# Reading a nanobody interface on a bacterial DUF4911 protein

The surface this nanobody covers is mostly helical, a patch of aromatic and aliphatic side chains interspersed with acidic ones. It belongs to the target, a bacterial DUF4911 domain-containing protein.

Target sequence: MQITYLRIARAKIAWFKFILEGYDGLCILSTVDRDKGLVSVTYHPSSTAELFALLAALSPDLSPYWAPGAGTDV

Starting nanobody: QVQLQESGGGSVQAGGSLRLSCVASGSISSLMYDDWYRQAPGKQRELVAGIVAKGKKEYGDFVKGRFTISRDNAKNTVYLQMDSLKPEDTAVYYCAALINYSSKAYGRYWGHGTQVTVSS

The two are predicted to dock like this:
């Protein structure tokens, strides 16, 4: 198993968890420091490419500076 | 590529109802998560409701049972039924979707927004 750490908007931790619960076996999300928005994502190495593609798609939504249209592509 | 188009916005009196629709079109393997956001003048964008592929729903705290999200998979359409509307619900409402093209390809898409105005 591999672990990556993310610093995300505190208000988005629950949202992020809700979305990831829809992905059977992709990863495990843990809150490391809720006040600082620090979370860990634990995953099997075979899931690396899929996980990081998903994270790239979600990254604008997870940013503490997210606003309507910011970092969002169509 | 995917396009999302909202409809159903408009003006209503307090206590009234509106039903917003969001139609997804384009290259879609699966819709992983659909959600509605709103942004009122002078405020940050906030989550209204979300629905995952397996049907579990979530709502912003301010909704308090007044809104219902639902999805029609046959039409690639997500709905937001808004009842008991209040002037503070006045905002532009945006739909968004998380799309899976394959096991390693994802996209996050937003609609253009639809105005909802609730008069006292």
């Amino acid at each position: 198993m591999q672990i990556t750490y993310l610093r995300i908007a505190r208000a988005k931790i629950a949202w992020f968890k809700f979305i990831l619960e829809g992905y059977d076996g992709l990863c495990i999300l843990s809150t490391v420091d809720r006040d600082k928005g620090l979370v860990s994502v634990t995953y099997h190495p075979s899931s690396t490419a899929e996980l990081f593609a998903l994270l790239a798609a979600l990254s604008p939504d997870l940013s503490p500076y997210w606003a309507p249209g910011a970092g969002t592509d169509v | 590529q995917v396009q999302l188009q909202e409809s159903g916005g408009g003006s209503v009196q307090a206590g009234g109802s509106l039903r917003l629709s969001c139609v997804a079109s384009g290259s879609i393997s699966s819709l992983m998560y659909d959600d509605w956001y709103r942004q009122a003048p002078g405020k940050q964008r906030e989550l209204v409701a979300g629905i995952v592929a397996k049907g579990k729903k979530e709502y912003g705290d301010f909704v308090k049972g007044r809104f219902t999200i639902s999805r029609d998979n046959a039409k690639n359409t997500v709905y937001l039924q808004m009842d008991s509307l209040k002037p503070e619900d006045t905002a532009v409402y945006y739909c968004a979707a998380l799309i899976n093209y394959s096991s390693k390809a994802y996209g996050r898409y937003w609609g253009h927004g639809t105005q909802v105005t609730v008069s006292s």

Residues are numbered sequentially along each chain, without an antibody numbering scheme. Every structure and outcome here is a computed view of the interface, not a laboratory measurement. Each design makes substitutions in the template, the best nanobody so far, and is compared with it.

## Y106A

Y106 in CDR3 lies against target Y23, E50, A53 and L54 and hydrogen-bonds to E50. Does Y106A give the target a stronger partner?

No, a weaker one is predicted, with no reliable pose. Alanine probably leaves bare the surface that the ring covers.

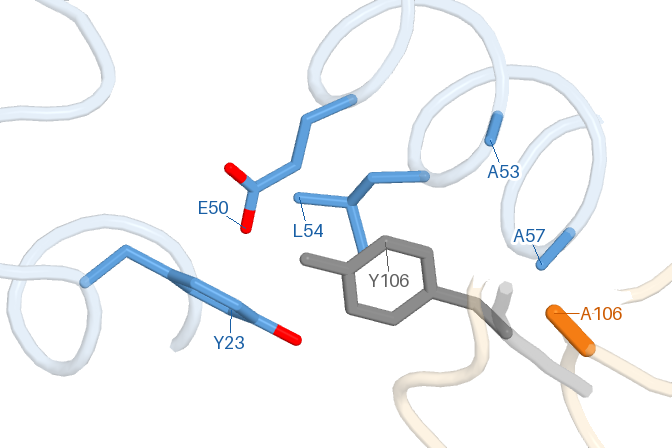
Y106A is shown near target Y23, E50 and L54, with the old side chain gray, the new one orange and target residues blue. Throughout, dashed lines are the polar contacts of just the one model drawn; the description keeps to bonds found in a majority of the models.

## K104V and G107F

In CDR3, K104 rests on target E50, while G107 grazes target A57. Would you say K104V with G107F raises binding?

It doesn't; predicted binding falls, and the pose becomes uncertain. Losing a positive charge beside an acid could be responsible, as could crowding at the glycine.

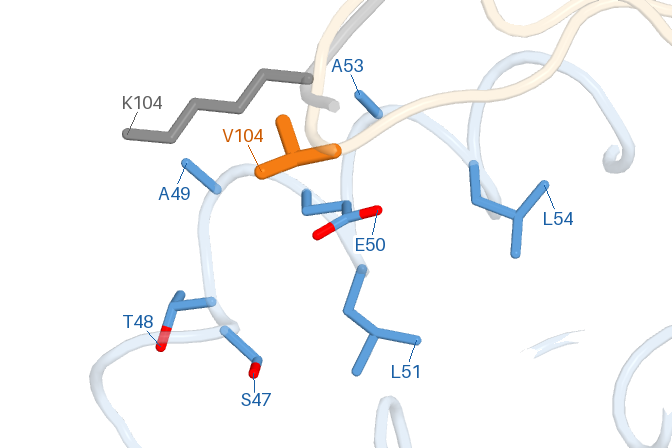
K104V is overlaid on the template's pose near target A49, E50 and A53.

## Y33W

Y33 in CDR1 nestles against target W15, F18 and I19 and hydrogen-bonds to W15. Does Y33W improve, impair or maintain binding?

It is expected to impair it, and no dependable pose emerges. The larger ring may not fit the space that tyrosine occupies.

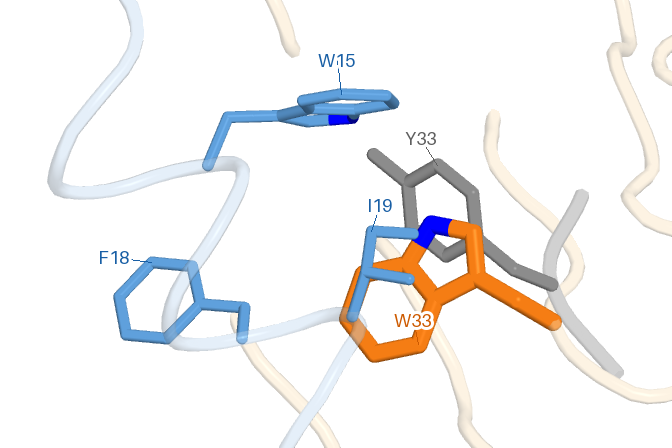
Y33W appears with target W15, F18 and I19.

## V52D and K57G

In CDR2, V52 leans on target F18, which K57 only brushes. Is V52D with K57G good or bad news for binding?

Very bad news, by the prediction, which cannot place the nanobody reliably. A charge against an aromatic ring may be costly, or glycine may loosen the backbone.

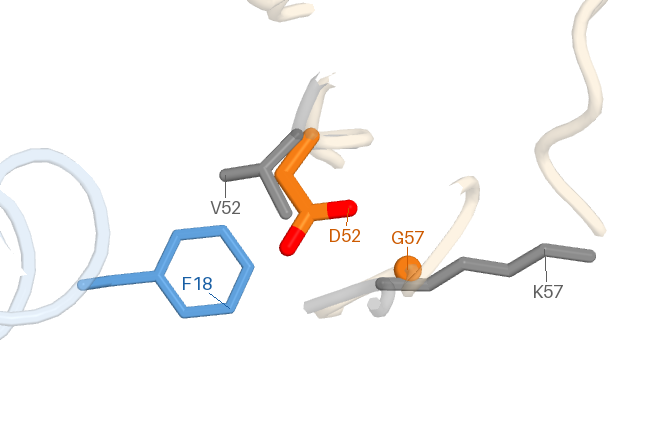
V52D and K57G are overlaid on the template's pose beside target F18.

## R108E

R108 in CDR3 touches target W15 and D61, forming a salt bridge with the latter. Does R108E make the nanobody a stronger partner?

No, it is modelled as a weaker one, with an unsettled pose. Glutamate would likely repel the aspartate that arginine attracts.

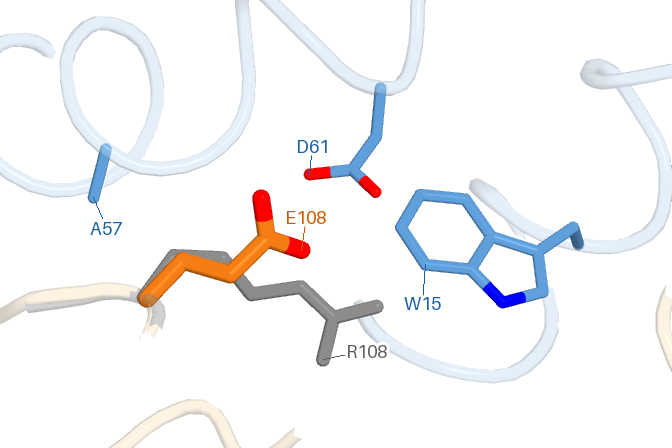
R108E is overlaid near target W15, A57 and D61.

## R108H

The template keeps R108, with its contacts to target W15 and D61. Does R108H raise binding?

It doesn't; computed binding drops, and the placement is unclear. Histidine, shorter and mostly neutral, is probably a poor stand-in for the salt bridge.

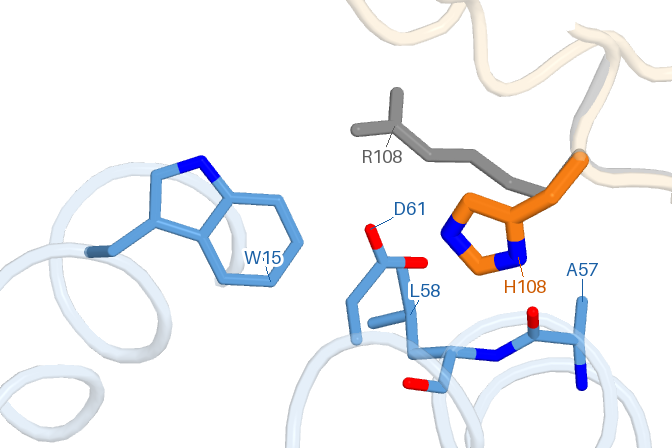
R108H is overlaid near target W15, L58 and D61.

## Y33F

Y33F removes the hydroxyl from the tyrosine that hydrogen-bonds to target W15 and touches target F18 and I19. Would you estimate that binding improves, suffers or holds?

It is predicted to suffer greatly, and no trustworthy pose remains. Since the ring survives, the hydroxyl and its hydrogen bond appear important.

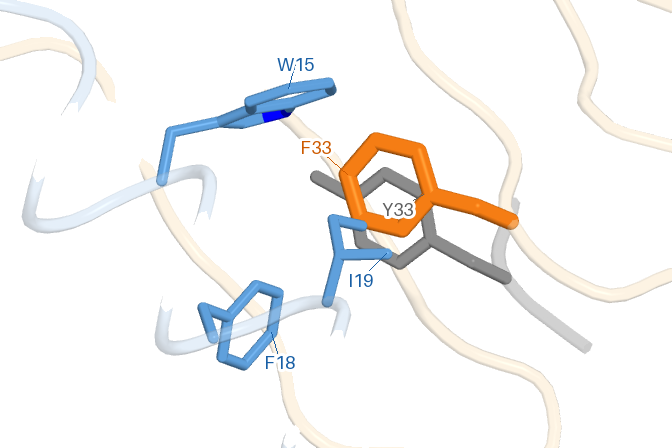
Y33F is drawn beside target W15, F18 and I19.

## V52N and K57T

The template still has V52 against target F18 and K57 just within its reach. Is V52N with K57T good or bad news for binding?

Very good news: predicted binding is far stronger, and this becomes the template. N52 hydrogen-bonds to the backbone of target F18 and touches F18 and G22, while T57 stays marginal. Binder A53 and K54 now reach target G22, and K54 hydrogen-bonds to the backbone of target E21. Framework R45 and W110 lose contact with target P68 and W66, respectively.

A neutral amide plausibly seats CDR2 closer to the helix, although neither substitution is tested alone.

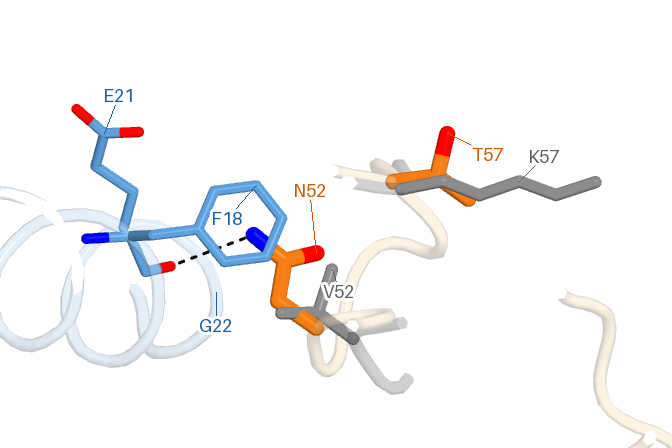
V52N and K57T appear with target F18, E21 and G22.

## N52I and K54L

N52 and K54 hydrogen-bond to the target backbone at F18 and E21, and K54 forms a salt bridge with target D24. Does N52I with K54L make a stronger partner?

No, a far weaker one is predicted, without a settled pose. Neither new side chain can form polar bonds, a likely cost that cannot be divided between them.

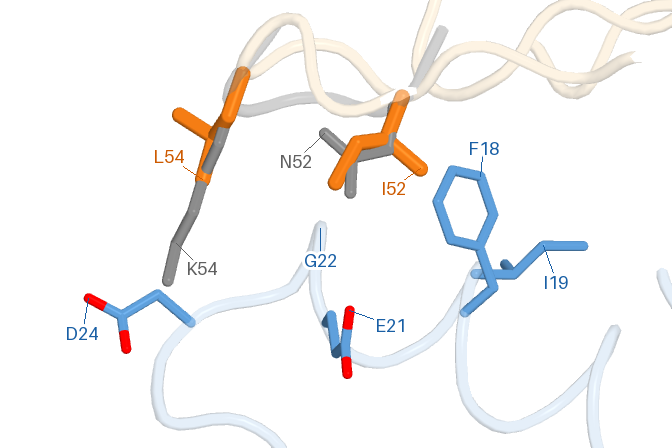
N52I and K54L appear near target F18, E21 and D24.

## R108L

R108 still lies on target W15 and pairs with target D61. Can you tell whether R108L raises binding?

It doesn't; modelled binding falls sharply, and the pose is unreliable. A hydrophobic side chain apparently cannot replace the charge pair.

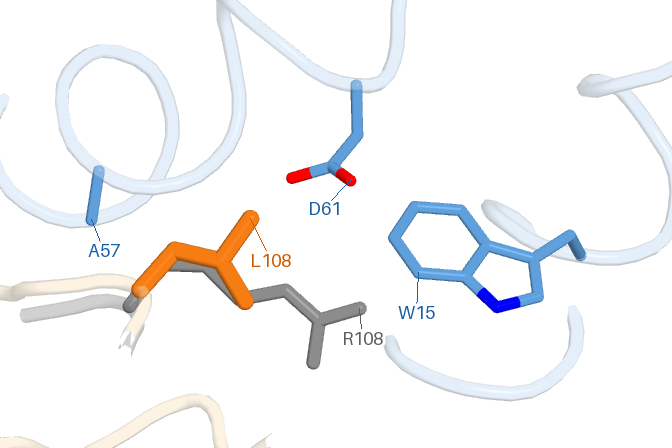
R108L is overlaid beside target W15, A57 and D61.

## D35L

D35 in CDR1 makes only glancing contact with target W15. Does D35L improve, impair or maintain binding?

It is expected to impair it severely. L35 meets target W15, F18 and D61, and the pose shifts. Binder L47 and E58 gain contact with target W15, and Y106 with target A57. However, Y33 loses both its hydrogen bond and its packing with target W15, and binder A53 leaves target G22. The new contacts seem to displace more valuable ones.

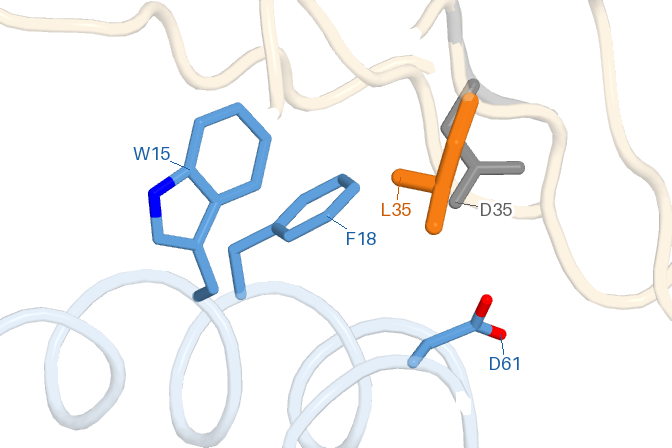
D35L is shown in the new pose with target W15, F18 and D61.

## M32F and G107M

M32 in CDR1 rests on target Y23, and G107 skims target A57. Is M32F with G107M good or bad news for binding?

Bad news, according to the prediction. Both new residues keep much the same contacts, but Y106 loses a hydrogen bond that it makes to target Y23 in the template. Either added bulk might nudge that tyrosine.

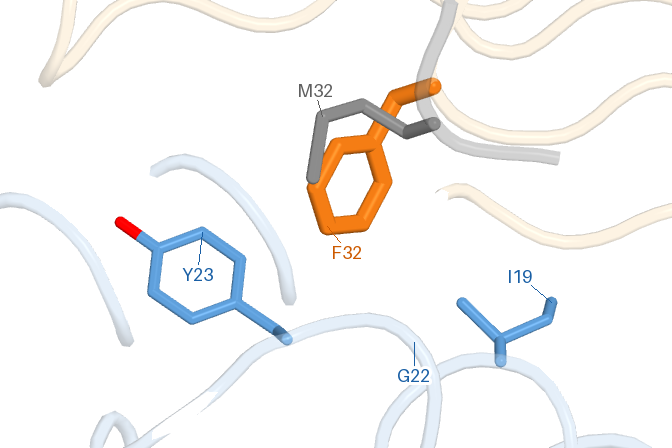
M32F appears beside target I19, G22 and Y23.

## R108K

R108K keeps the positive charge at the position touching target W15 and bridging to target D61. Does it give the target a stronger partner?

No, the computed partner is far weaker and cannot be placed with confidence. Charge alone seems insufficient; arginine's reach and flat guanidinium group probably matter too.

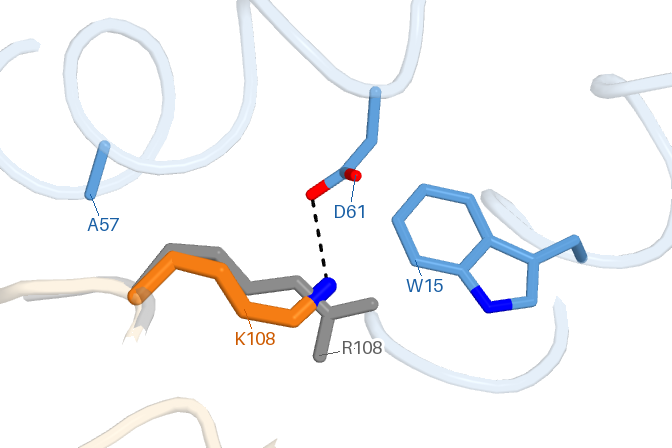
R108K is drawn with target W15, A57 and D61.

## L98F

L98 in CDR3 sits against target L54 and L58. Would you say L98F raises binding?

It doesn't; predicted binding is much lower. F98 keeps those neighbors and adds target A57, so the contacts alone do not explain the loss. The rigid ring may fit less comfortably.

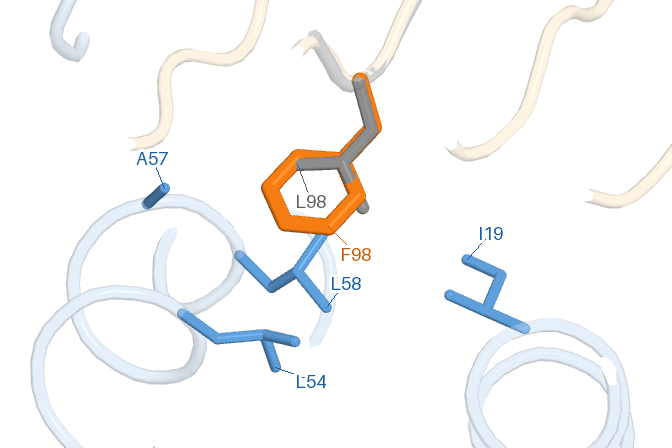
L98F is shown in the new pose with target L54, A57 and L58.

## N100L

N100 in CDR3 has no lasting contact with the target. Does N100L improve, impair or maintain binding?

It is predicted to improve it, and the substitution joins the template. L100 makes no consistent contact either, so the interface offers no explanation. An effect on loop shape is possible.

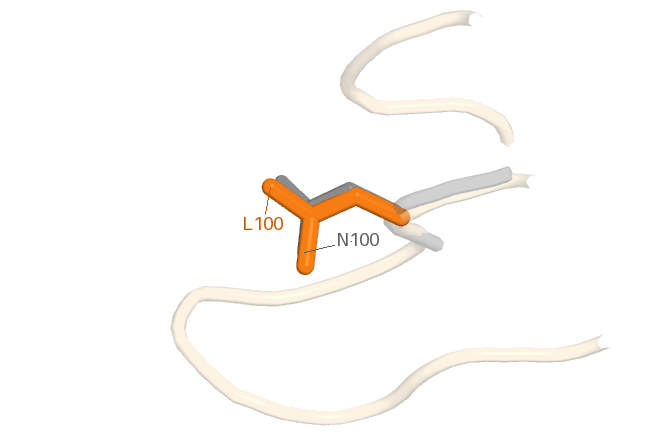
N100L is shown with no target residue close enough to draw.

## K56W and L98W

K56 in CDR2 lies along target F18, while L98 meets target L54 and L58. Is K56W with L98W good or bad news for binding?

The prediction brings very bad news and no credible pose. Crowding at position 98 would agree with L98F, but K56W may contribute.

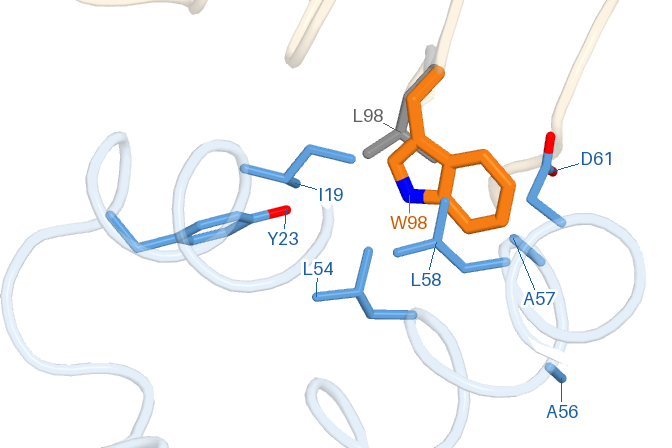
L98W is overlaid on the template's pose near target Y23, L54 and L58.

## M32N

The template retains M32 against target Y23. Does M32N make the nanobody a stronger partner?

Yes, a stronger one is predicted, and it becomes the template. N32 keeps the contact and adds a hydrogen bond to target Y23, while Y106 loses its own bond to that residue. K54 gains packing against target E21, and R108 loses packing against target D61 but keeps the salt bridge. A short amide may suit the tyrosine's polar edge.

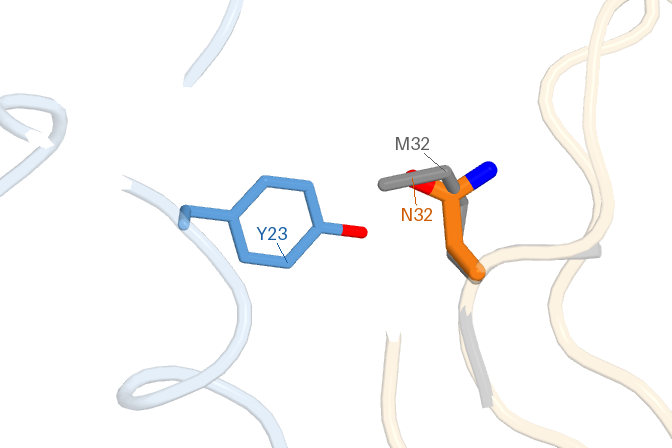
M32N appears beside target Y23.

## N32R

N32 now both touches and hydrogen-bonds to target Y23. Does N32R raise binding?

It doesn't; modelled binding falls, so N32 stays. R32 scarcely meets target Y23, perhaps because its polar group extends past the useful spot.

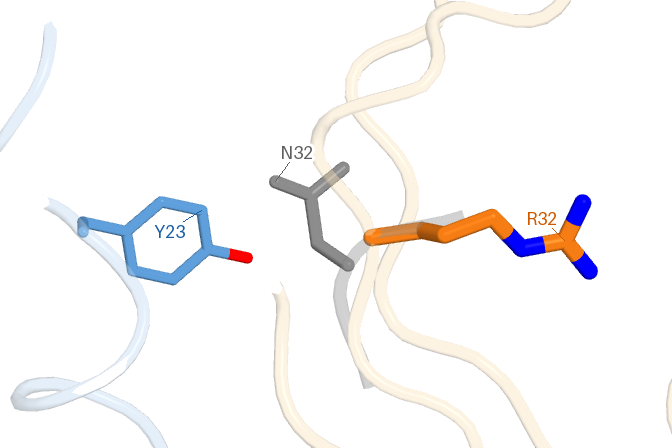
N32R is drawn with target Y23.

## What this target wants from a binder

The best design carries M32N, V52N, K57T and N100L. It has a confidently modelled interface and is predicted to bind far better than the start.

Final sequence: QVQLQESGGGSVQAGGSLRLSCVASGSISSLNYDDWYRQAPGKQRELVAGINAKGKTEYGDFVKGRFTISRDNAKNTVYLQMDSLKPEDTAVYYCAALILYSSKAYGRYWGHGTQVTVSS

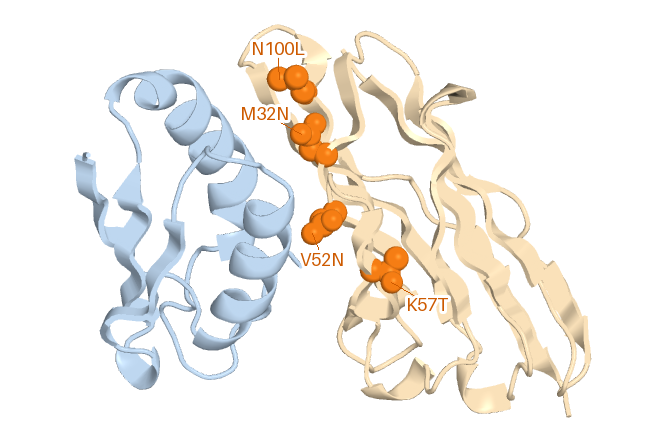
The whole final complex shows the target in pale blue and the binder in pale orange, with side chains that differ from the start as orange spheres.

Around target W15, the predictions favor tyrosine at binder position 33, hydroxyl included, and arginine at 108, paired with target D61. They favor leucine at 98 against target L54 and L58, and tyrosine at 106 across target E50, A53 and L54.

Short, neutral amides are favored at binder position 32, facing target Y23, and at 52, facing the backbone of target F18, though the latter is tested only alongside T57. Binder K54 links to target E21 and D24, K56 and E58 flank target F18, and K104 rests on target E50. Leucine is preferred over asparagine at 100 despite making no steady contact.

The predictions discourage replacing R108, even with lysine, putting an aromatic ring at 98 or leucine at 35, and making 52 and 54 hydrophobic together. On this surface, well-placed polar groups appear to count for more than extra bulk.